# A nanobody against a PucR helix-turn-helix protein

Our target was a PucR C-terminal helix-turn-helix domain-containing protein from Streptomyces, possibly just one domain of it.

Target sequence: MPHTTPPIPGEGSAPATLERLLAAVPADVRAVFSARTLRPLLPEHDRTGTLLHTLETFLHHDASWSRTAAALHLHVNTVRYRIHRIEHLTGRDLTRLSHRLDLRAALLCRAGAGEGAA

Starting nanobody, numbered sequentially along the chain: QVQLQESGGGSVQAGGSLRLSCVASGSDRIIDIMDWYRQAPGKQRELVAGIFSDGSTDYGDFVKGRFTISRDNAKNTVYLQMDSLKPEDTAVYYCAAIQRLSSGRSEEYWGHGTQVTVSS

Folding the sequences together gives this model.
């Protein structure tokens, strides 16, 4: 059956993680999704990459302000401001799981696009 | 509807200080985010400092502790104390305000800018 019909992403091989599932999505779809979702945080709009890095760290630490502050060597006050700014720029509410999942997916799609060499 | 009015710009010698103010009018709500940006000729606009209504703040890396942002929520006013000014700080400084709407999207407002000139 699979050898006569091209597999739909995720159908021909059952990915076990979100990252593996997203890797099965066509590259151009992943690129558009990540670019649109993360647009105000990308280098074209934030040359320092500071907000993008803060978001990655925040999601890595399960949306914990204190663990993020420790990881970034920042006062929690700075992390709180940056998270508020990310929310306003992206139109997301980082207290909501569905919104964090959209942002995490976008970060995974972006990392996959540039990851192969390292 | 929100209007931003900057003041306090001007000319100063290197090592000097200036205090910028920006008043937001036309809103009966406390503004969520009030920021200062700057843009020198031929350069991209960059964040100088930002402050959220809860008092949390951030600064651009180039600030290096020389500037302090503060706000008075009752007056919807943001201040930028600029100390140890360098010629590299010469730019137009813009006040910006960001307010989240009930839709979950944000509305962004900009002042007209105030010139800061630091001579050596």
């Amino acid at each position: 059956m699979p050898h006569t019909t091209p597999p739909i992403p995720g159908e021909g091989s059952a990915p076990a993680t979100l990252e593996r599932l997203l890797a099965a999505v066509p590259a151009d779809v992943r690129a558009v999704f990540s670019a649109r979702t993360l647009r105000p945080l990308l280098p074209e709009h934030d040359r320092t990459g500071t907000l993008l890095h803060t978001l990655e760290t925040f999601l890595h630490h399960d949306a914990s302000w204190s663990r993020t502050a420790a990881a970034l060597h920042l006062h929690v006050n700075t992390v709180r401001y940056r998270i508020h700014r990310i929310e306003h720029l992206t139109g997301r509410d980082l207290t909501r799981l569905s919104h964090r999942l959209d942002l995490r997916a976008a970060l995974l799609c972006r990392a996959g696009a540039g990851e192969g060499a390292a | 509807q929100v209007q931003l009015q900057e003041s306090g710009g001007g000319s100063v010698q290197a090592g000097g200080s200036l205090r910028l103010s920006c008043v937001a009018s036309g809103s009966d709500r406390i503004i969520d985010i009030m920021d200062w940006y700057r843009q020198a000729p031929g350069k991209q606009r960059e964040l100088v400092a930002g402050i959220f209504s809860d008092g949390s703040t951030d600064y651009g890396d180039f600030v290096k502790g020389r500037f302090t942002i503060s706000r008075d929520n009752a007056k919807n006013t943001v201040y930028l104390q600029m100390d140890s000014l360098k010629p590299e700080d010469t730019a137009v400084y813009y006040c910006a305000a960001i307010q989240r709407l009930s839709s979950g999207r944000s509305e962004e407002y900009w002042g007209h800018g105030t010139q800061v000139t630091v001579s050596s």

Every structure and every change in binding you will meet here was predicted, not measured.

## Step 1: D35E + G50D

Judged against the running best, at this point our starting design, the D35E + G50D variant's predicted hold was far looser. The binder's D35, in CDR1, had hydrogen-bonded to target Y81 and formed a salt bridge with R85, while its G50, in CDR2, only grazed Y81. The variant found no convincing pose. A longer acid beside a new one may have crowded this spot, but we could not separate their effects.

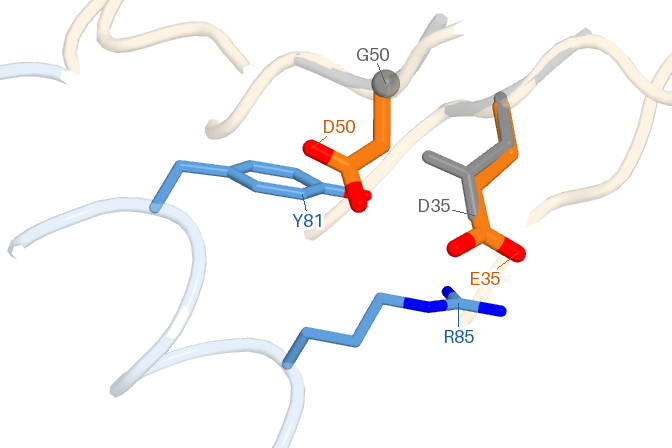
D35E + G50D laid onto the earlier design's pose, with old side chains gray, new ones orange, and target Y81 and R85 blue. The close-ups each come from a single predicted structure, whose polar contacts are dashed; the discussion ignores those that don't recur across predictions.

## Step 2: S56D + S106R

What S56D + S106R did, basically, was reduce predicted binding sharply. In CDR2, S56 had nestled against target N77, R80 and Y81, hydrogen-bonding to the Y81 backbone. In CDR3, S106 had rested on target H88 and bonded to its backbone. No reliable pose remained, perhaps because these close quarters suited small, neutral side chains better than charged ones.

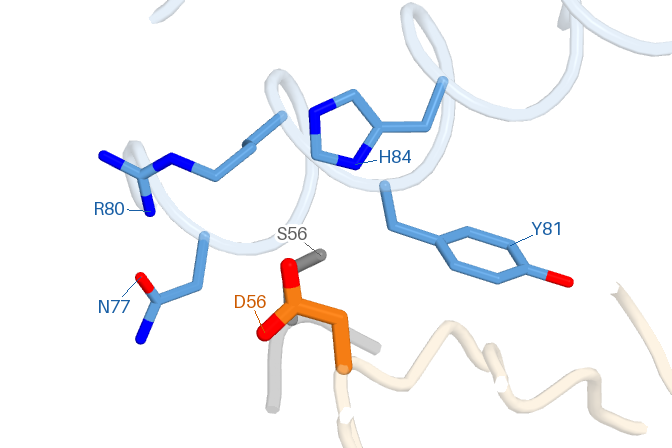
S56D with target N77, R80, Y81 and H84.

## Step 3: D35K + I98L

Next came D35K + I98L, and the modelled hold became much looser. Binder I98, in CDR3, had leaned on target H88, and leucine only moved its branch point. Lysine at 35, however, reversed the charge facing target R85. Repulsion was a reasonable suspicion, though the model gave us no trustworthy pose to inspect.

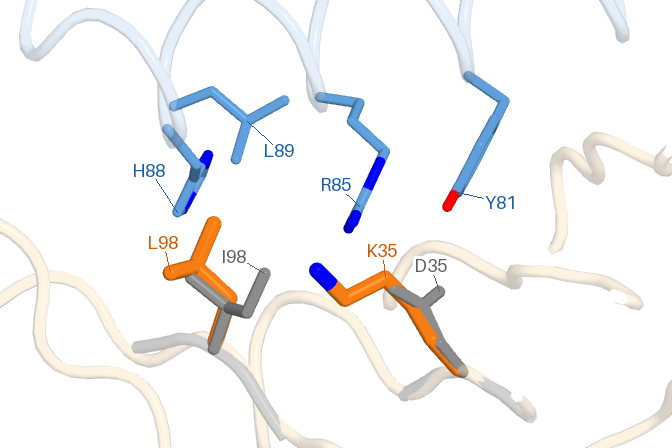
D35K + I98L laid onto the earlier design's pose, with target Y81, R85, H88 and L89.

## Step 4: I98L

With I98L alone, predicted binding appeared enhanced. Leucine kept the contact with target H88 and also reached L89. It branches farther from the backbone than isoleucine, which probably helped it meet that hydrophobic neighbor. This also pointed to D35K as the trouble in step 3. We carried I98L forward into the running best.

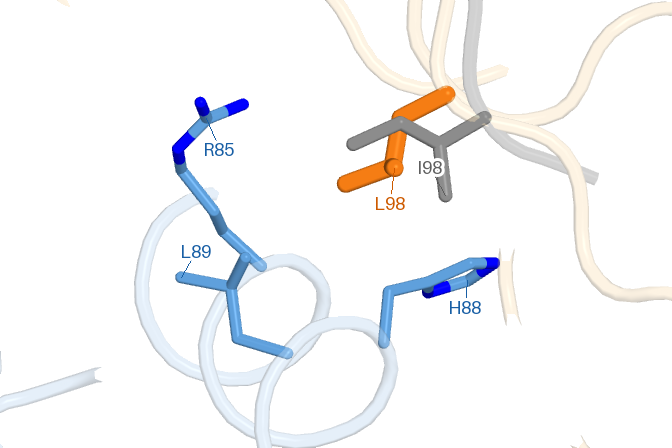
I98L with target R85, H88 and L89.

## Step 5: I33F + S106T

The I33F + S106T variant fell far short of the running best in predicted binding. I33, in CDR1, had lain against target Y81, R85 and H88, while S106 bonded to the H88 backbone. Both mutations added bulk, a ring at 33 and a methyl at 106, and no dependable pose emerged. This step alone could not tell us which mattered.

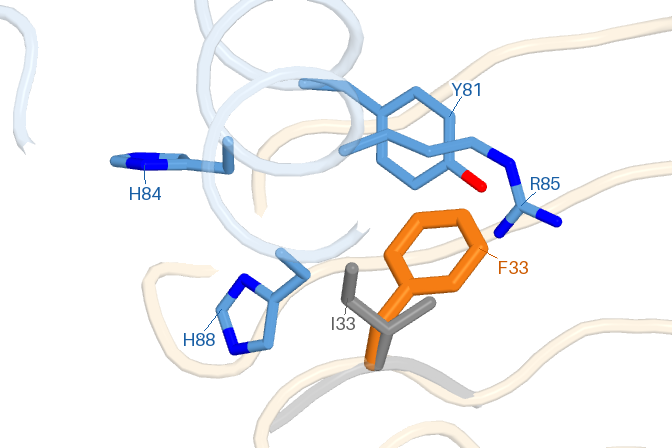
I33F laid onto the earlier design's pose, with target Y81, H84, R85 and H88.

## Step 6: D32L + F52L

For D32L + F52L, predicted affinity declined steeply from the running best. D32, in CDR1, had touched and hydrogen-bonded to target H88, and F52, in CDR2, had covered H84 and H88. Leucines offered those histidines neither a polar partner nor an aromatic face. The variant lacked a credible pose, so the cause stayed open.

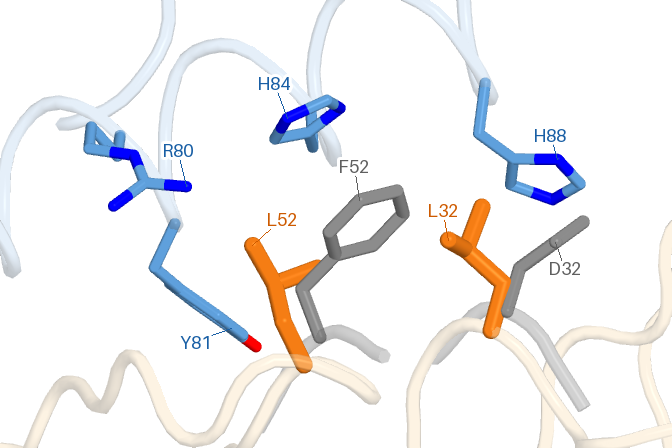
D32L + F52L with target R80, Y81, H84 and H88.

## Step 7: G104S

Against the running best, the G104S variant's computed hold was neither firmer nor looser. This CDR3 glycine had made no lasting contact, and serine merely brushed target G91. The position seemed too peripheral for a small addition to matter, and we kept glycine.

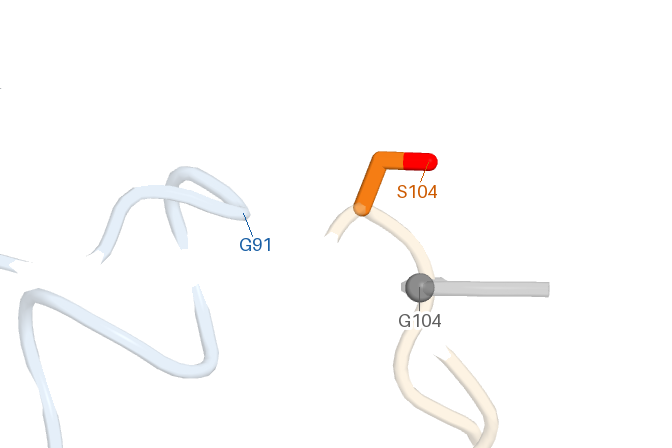
G104S with target G91.

## Step 8: D32S

D32S basically left predicted binding as it was. The aspartate's hydrogen bond and packing with target H88 dwindled to a faint touch from serine. So a hydrogen bond in a model can be dispensable, perhaps because water serves the same groups about as well. D32 stayed.

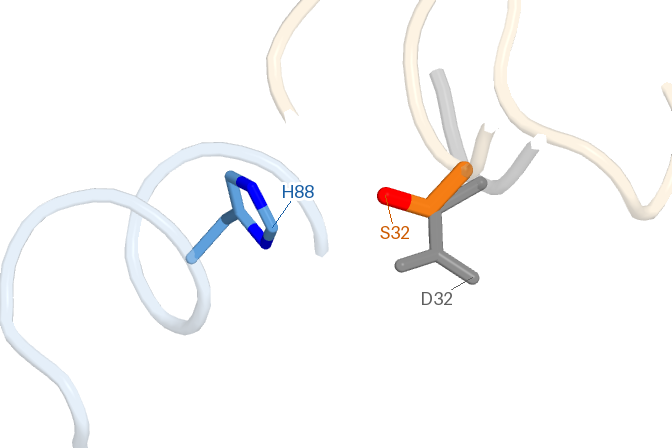
D32S with target H88.

## Step 9: I33F + F52M

Then came I33F + F52M, and the predicted hold tightened. F33 kept the isoleucine's contacts with target Y81, R85 and H88 and added H84. M52 stayed on H84 but gave up H88. Elsewhere, binder L98 gained packing on target R85, and binder D54 lost its hydrogen bond to H84.

Now, remember that I33F was also in step 5. Perhaps its ring needed the room that a slimmer, flexible methionine left, or perhaps S106T had caused that earlier loss. Neither new mutation was tested alone, so the credit went to the pair, and both joined I98L in the running best.

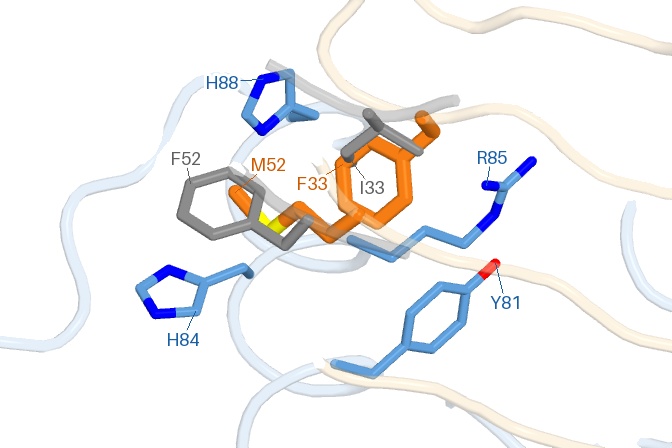
I33F + F52M with target Y81, H84, R85 and H88.

## Step 10: T57S + D58R

In the presence of T57S + D58R, modelled binding appeared greatly diminished. In CDR2, T57 had hydrogen-bonded to target N77 and, through its backbone, to T78. D58 had sat against target T78, Y81 and R82, forming a salt bridge with R82. No pose could be trusted afterward. Serine kept a hydroxyl, so an arginine facing an arginine was the likelier cause, though it was not isolated.

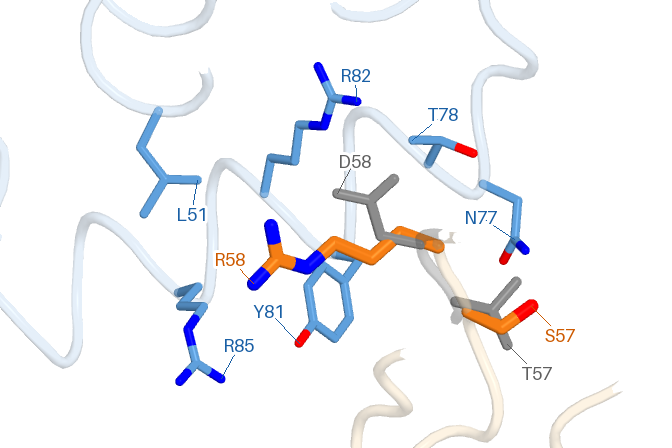
T57S + D58R laid onto the earlier design's pose, with target L51, N77, T78, Y81, R82 and R85.

## Step 11: G50A + D54G

The G50A + D54G variant was predicted to underperform the running best by a wide margin. Alanine at 50 pressed on target Y81, but glycine at 54, in CDR2, gave up the salt bridge to target R80. Binder M52 also gained Y81, and binder R100 and S106 gained hydrogen bonds to H88.

Meanwhile, the binder's framework Q44 lost its bond to target R47, and its S56 and T57 both let go of N77. The new contacts apparently could not make up for those losses.

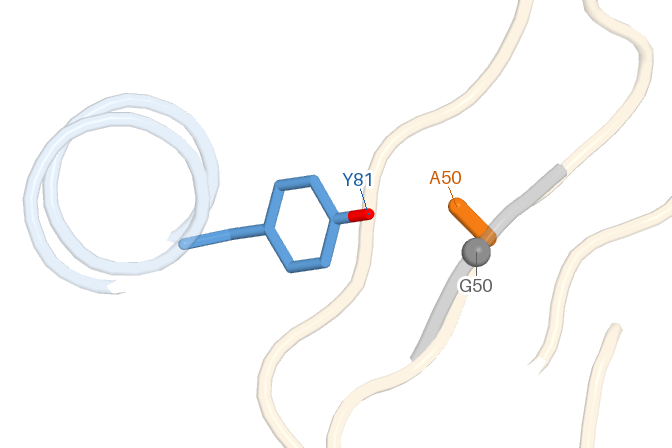
G50A with target Y81.

## Step 12: D35F

D35F brought a large decline in expected affinity. Phenylalanine could supply neither the hydrogen bond to target Y81 nor the salt bridge to R85, and no convincing pose was found. This time position 35 had changed alone. Together with the glutamate and lysine variants, it suggested that the site needed both a negative charge and a short reach.

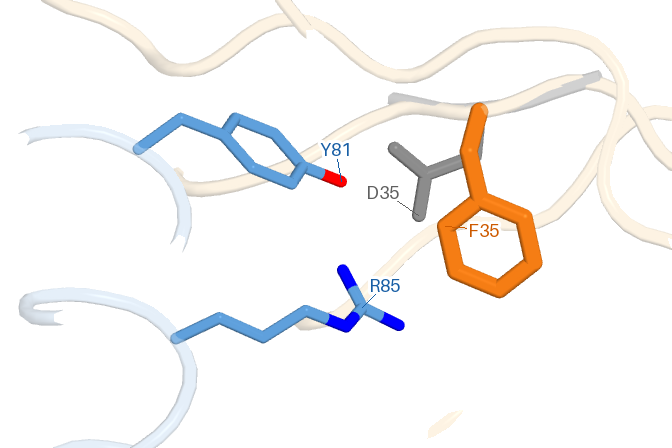
D35F laid onto the earlier design's pose, with target Y81 and R85.

## Step 13: I51L

Judged against the running best, I51L gave a looser predicted hold. Either residue at this CDR2 position only skimmed target Y81, so the contacts did not explain the result. Notice that the same swap had helped at position 98: its value depended on where it sat.

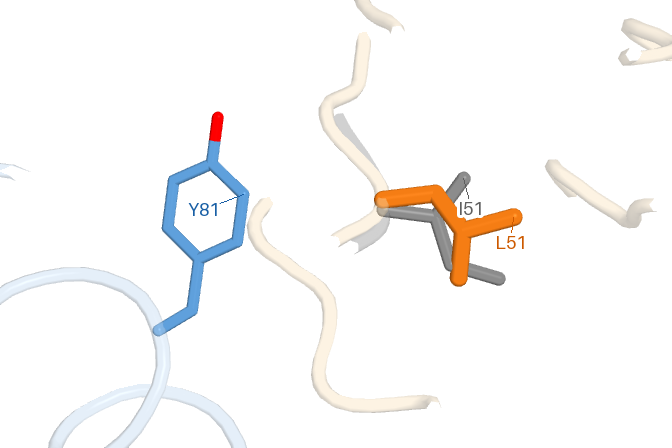
I51L with target Y81.

## Step 14: F33D

What F33D did was cut predicted binding drastically. The binder's ring had spanned target Y81, H84, R85 and H88, and aspartate left no reliable pose. You might expect an acid to suit R85, but this position seemed to need a broad nonpolar surface, which isoleucine had also partly supplied.

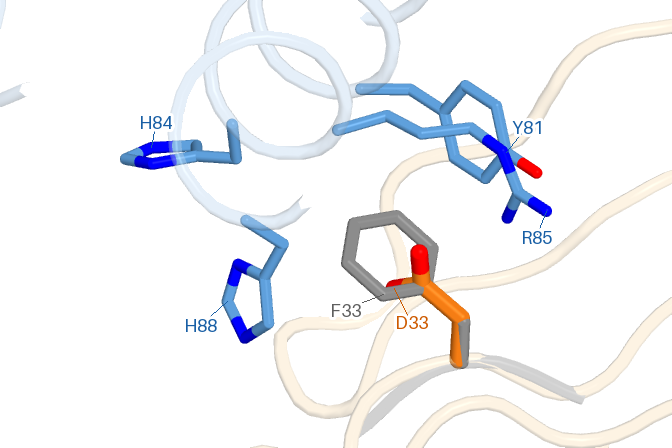
F33D laid onto the earlier design's pose, with target Y81, H84, R85 and H88.

## Step 15: D54W

With D54W, the computed hold was looser. Tryptophan forfeited the salt bridge to target R80 and found no steady contact of its own. Binder M52 gained target Y81, but S56 slipped off target N77 and T57 lost its backbone bond to T78. As step 11 had hinted, the aspartate probably helped seat the whole CDR2 loop.

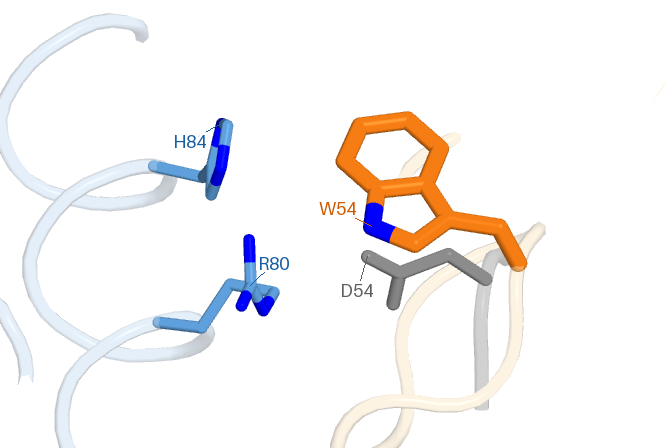
D54W with target R80 and H84.

## Step 16: D32P + S56M

Under D32P + S56M, predicted binding appeared much diminished. Proline still lay against target H88, but without the hydrogen bond. Methionine at 56 kept target R80 and Y81 and traded N77 for H84. Binder M52 gained Y81, and R100 gained a bond to the H88 backbone.

But binder D54 lost its salt bridge to target R80, and T57 lost its bonds to N77 and T78. The bulkier methionine may have unseated CDR2, although proline could also have reshaped CDR1.

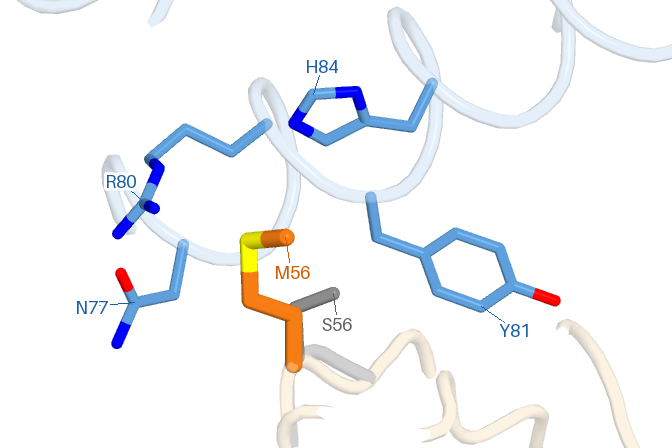
S56M with target N77, R80, Y81 and H84.

## The resulting design

The best design overall was the one from step 9, carrying I33F + F52M + I98L. It was predicted to bind far better than the start, with moderate confidence in its modelled interface.

Final sequence: QVQLQESGGGSVQAGGSLRLSCVASGSDRIIDFMDWYRQAPGKQRELVAGIMSDGSTDYGDFVKGRFTISRDNAKNTVYLQMDSLKPEDTAVYYCAALQRLSSGRSEEYWGHGTQVTVSS

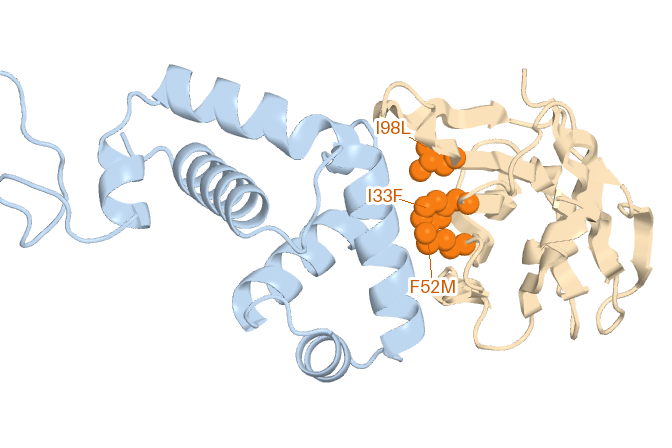
The whole final complex, with the target pale blue, the binder pale orange, and side chains that differ from the start as orange spheres.

## What this target wanted

So, what did the predictions favor? First, nonpolar packing on the target's helical Y81, H84, R85, H88 and L89. On the binder, that meant phenylalanine at 33 paired with methionine at 52, and leucine at 98.

Second, they favored aspartates facing the target's arginines: binder D35 at R85, D54 at R80 and D58 at R82. The evidence was firmest for 35 and 54, each of which was changed alone.

Third, they favored keeping the binder's small polar residues, S56 and T57 near target N77 and S106 at H88, although these were only changed in pairs. Binder positions 32 and 104 each tolerated serine.

The things to avoid were reversing or removing the arginine-facing charges, putting an acid at 33, using leucine at 51 and, more tentatively, crowding 50, 56 or 106. In these models, extra packing paid off when the salt bridges stayed in place.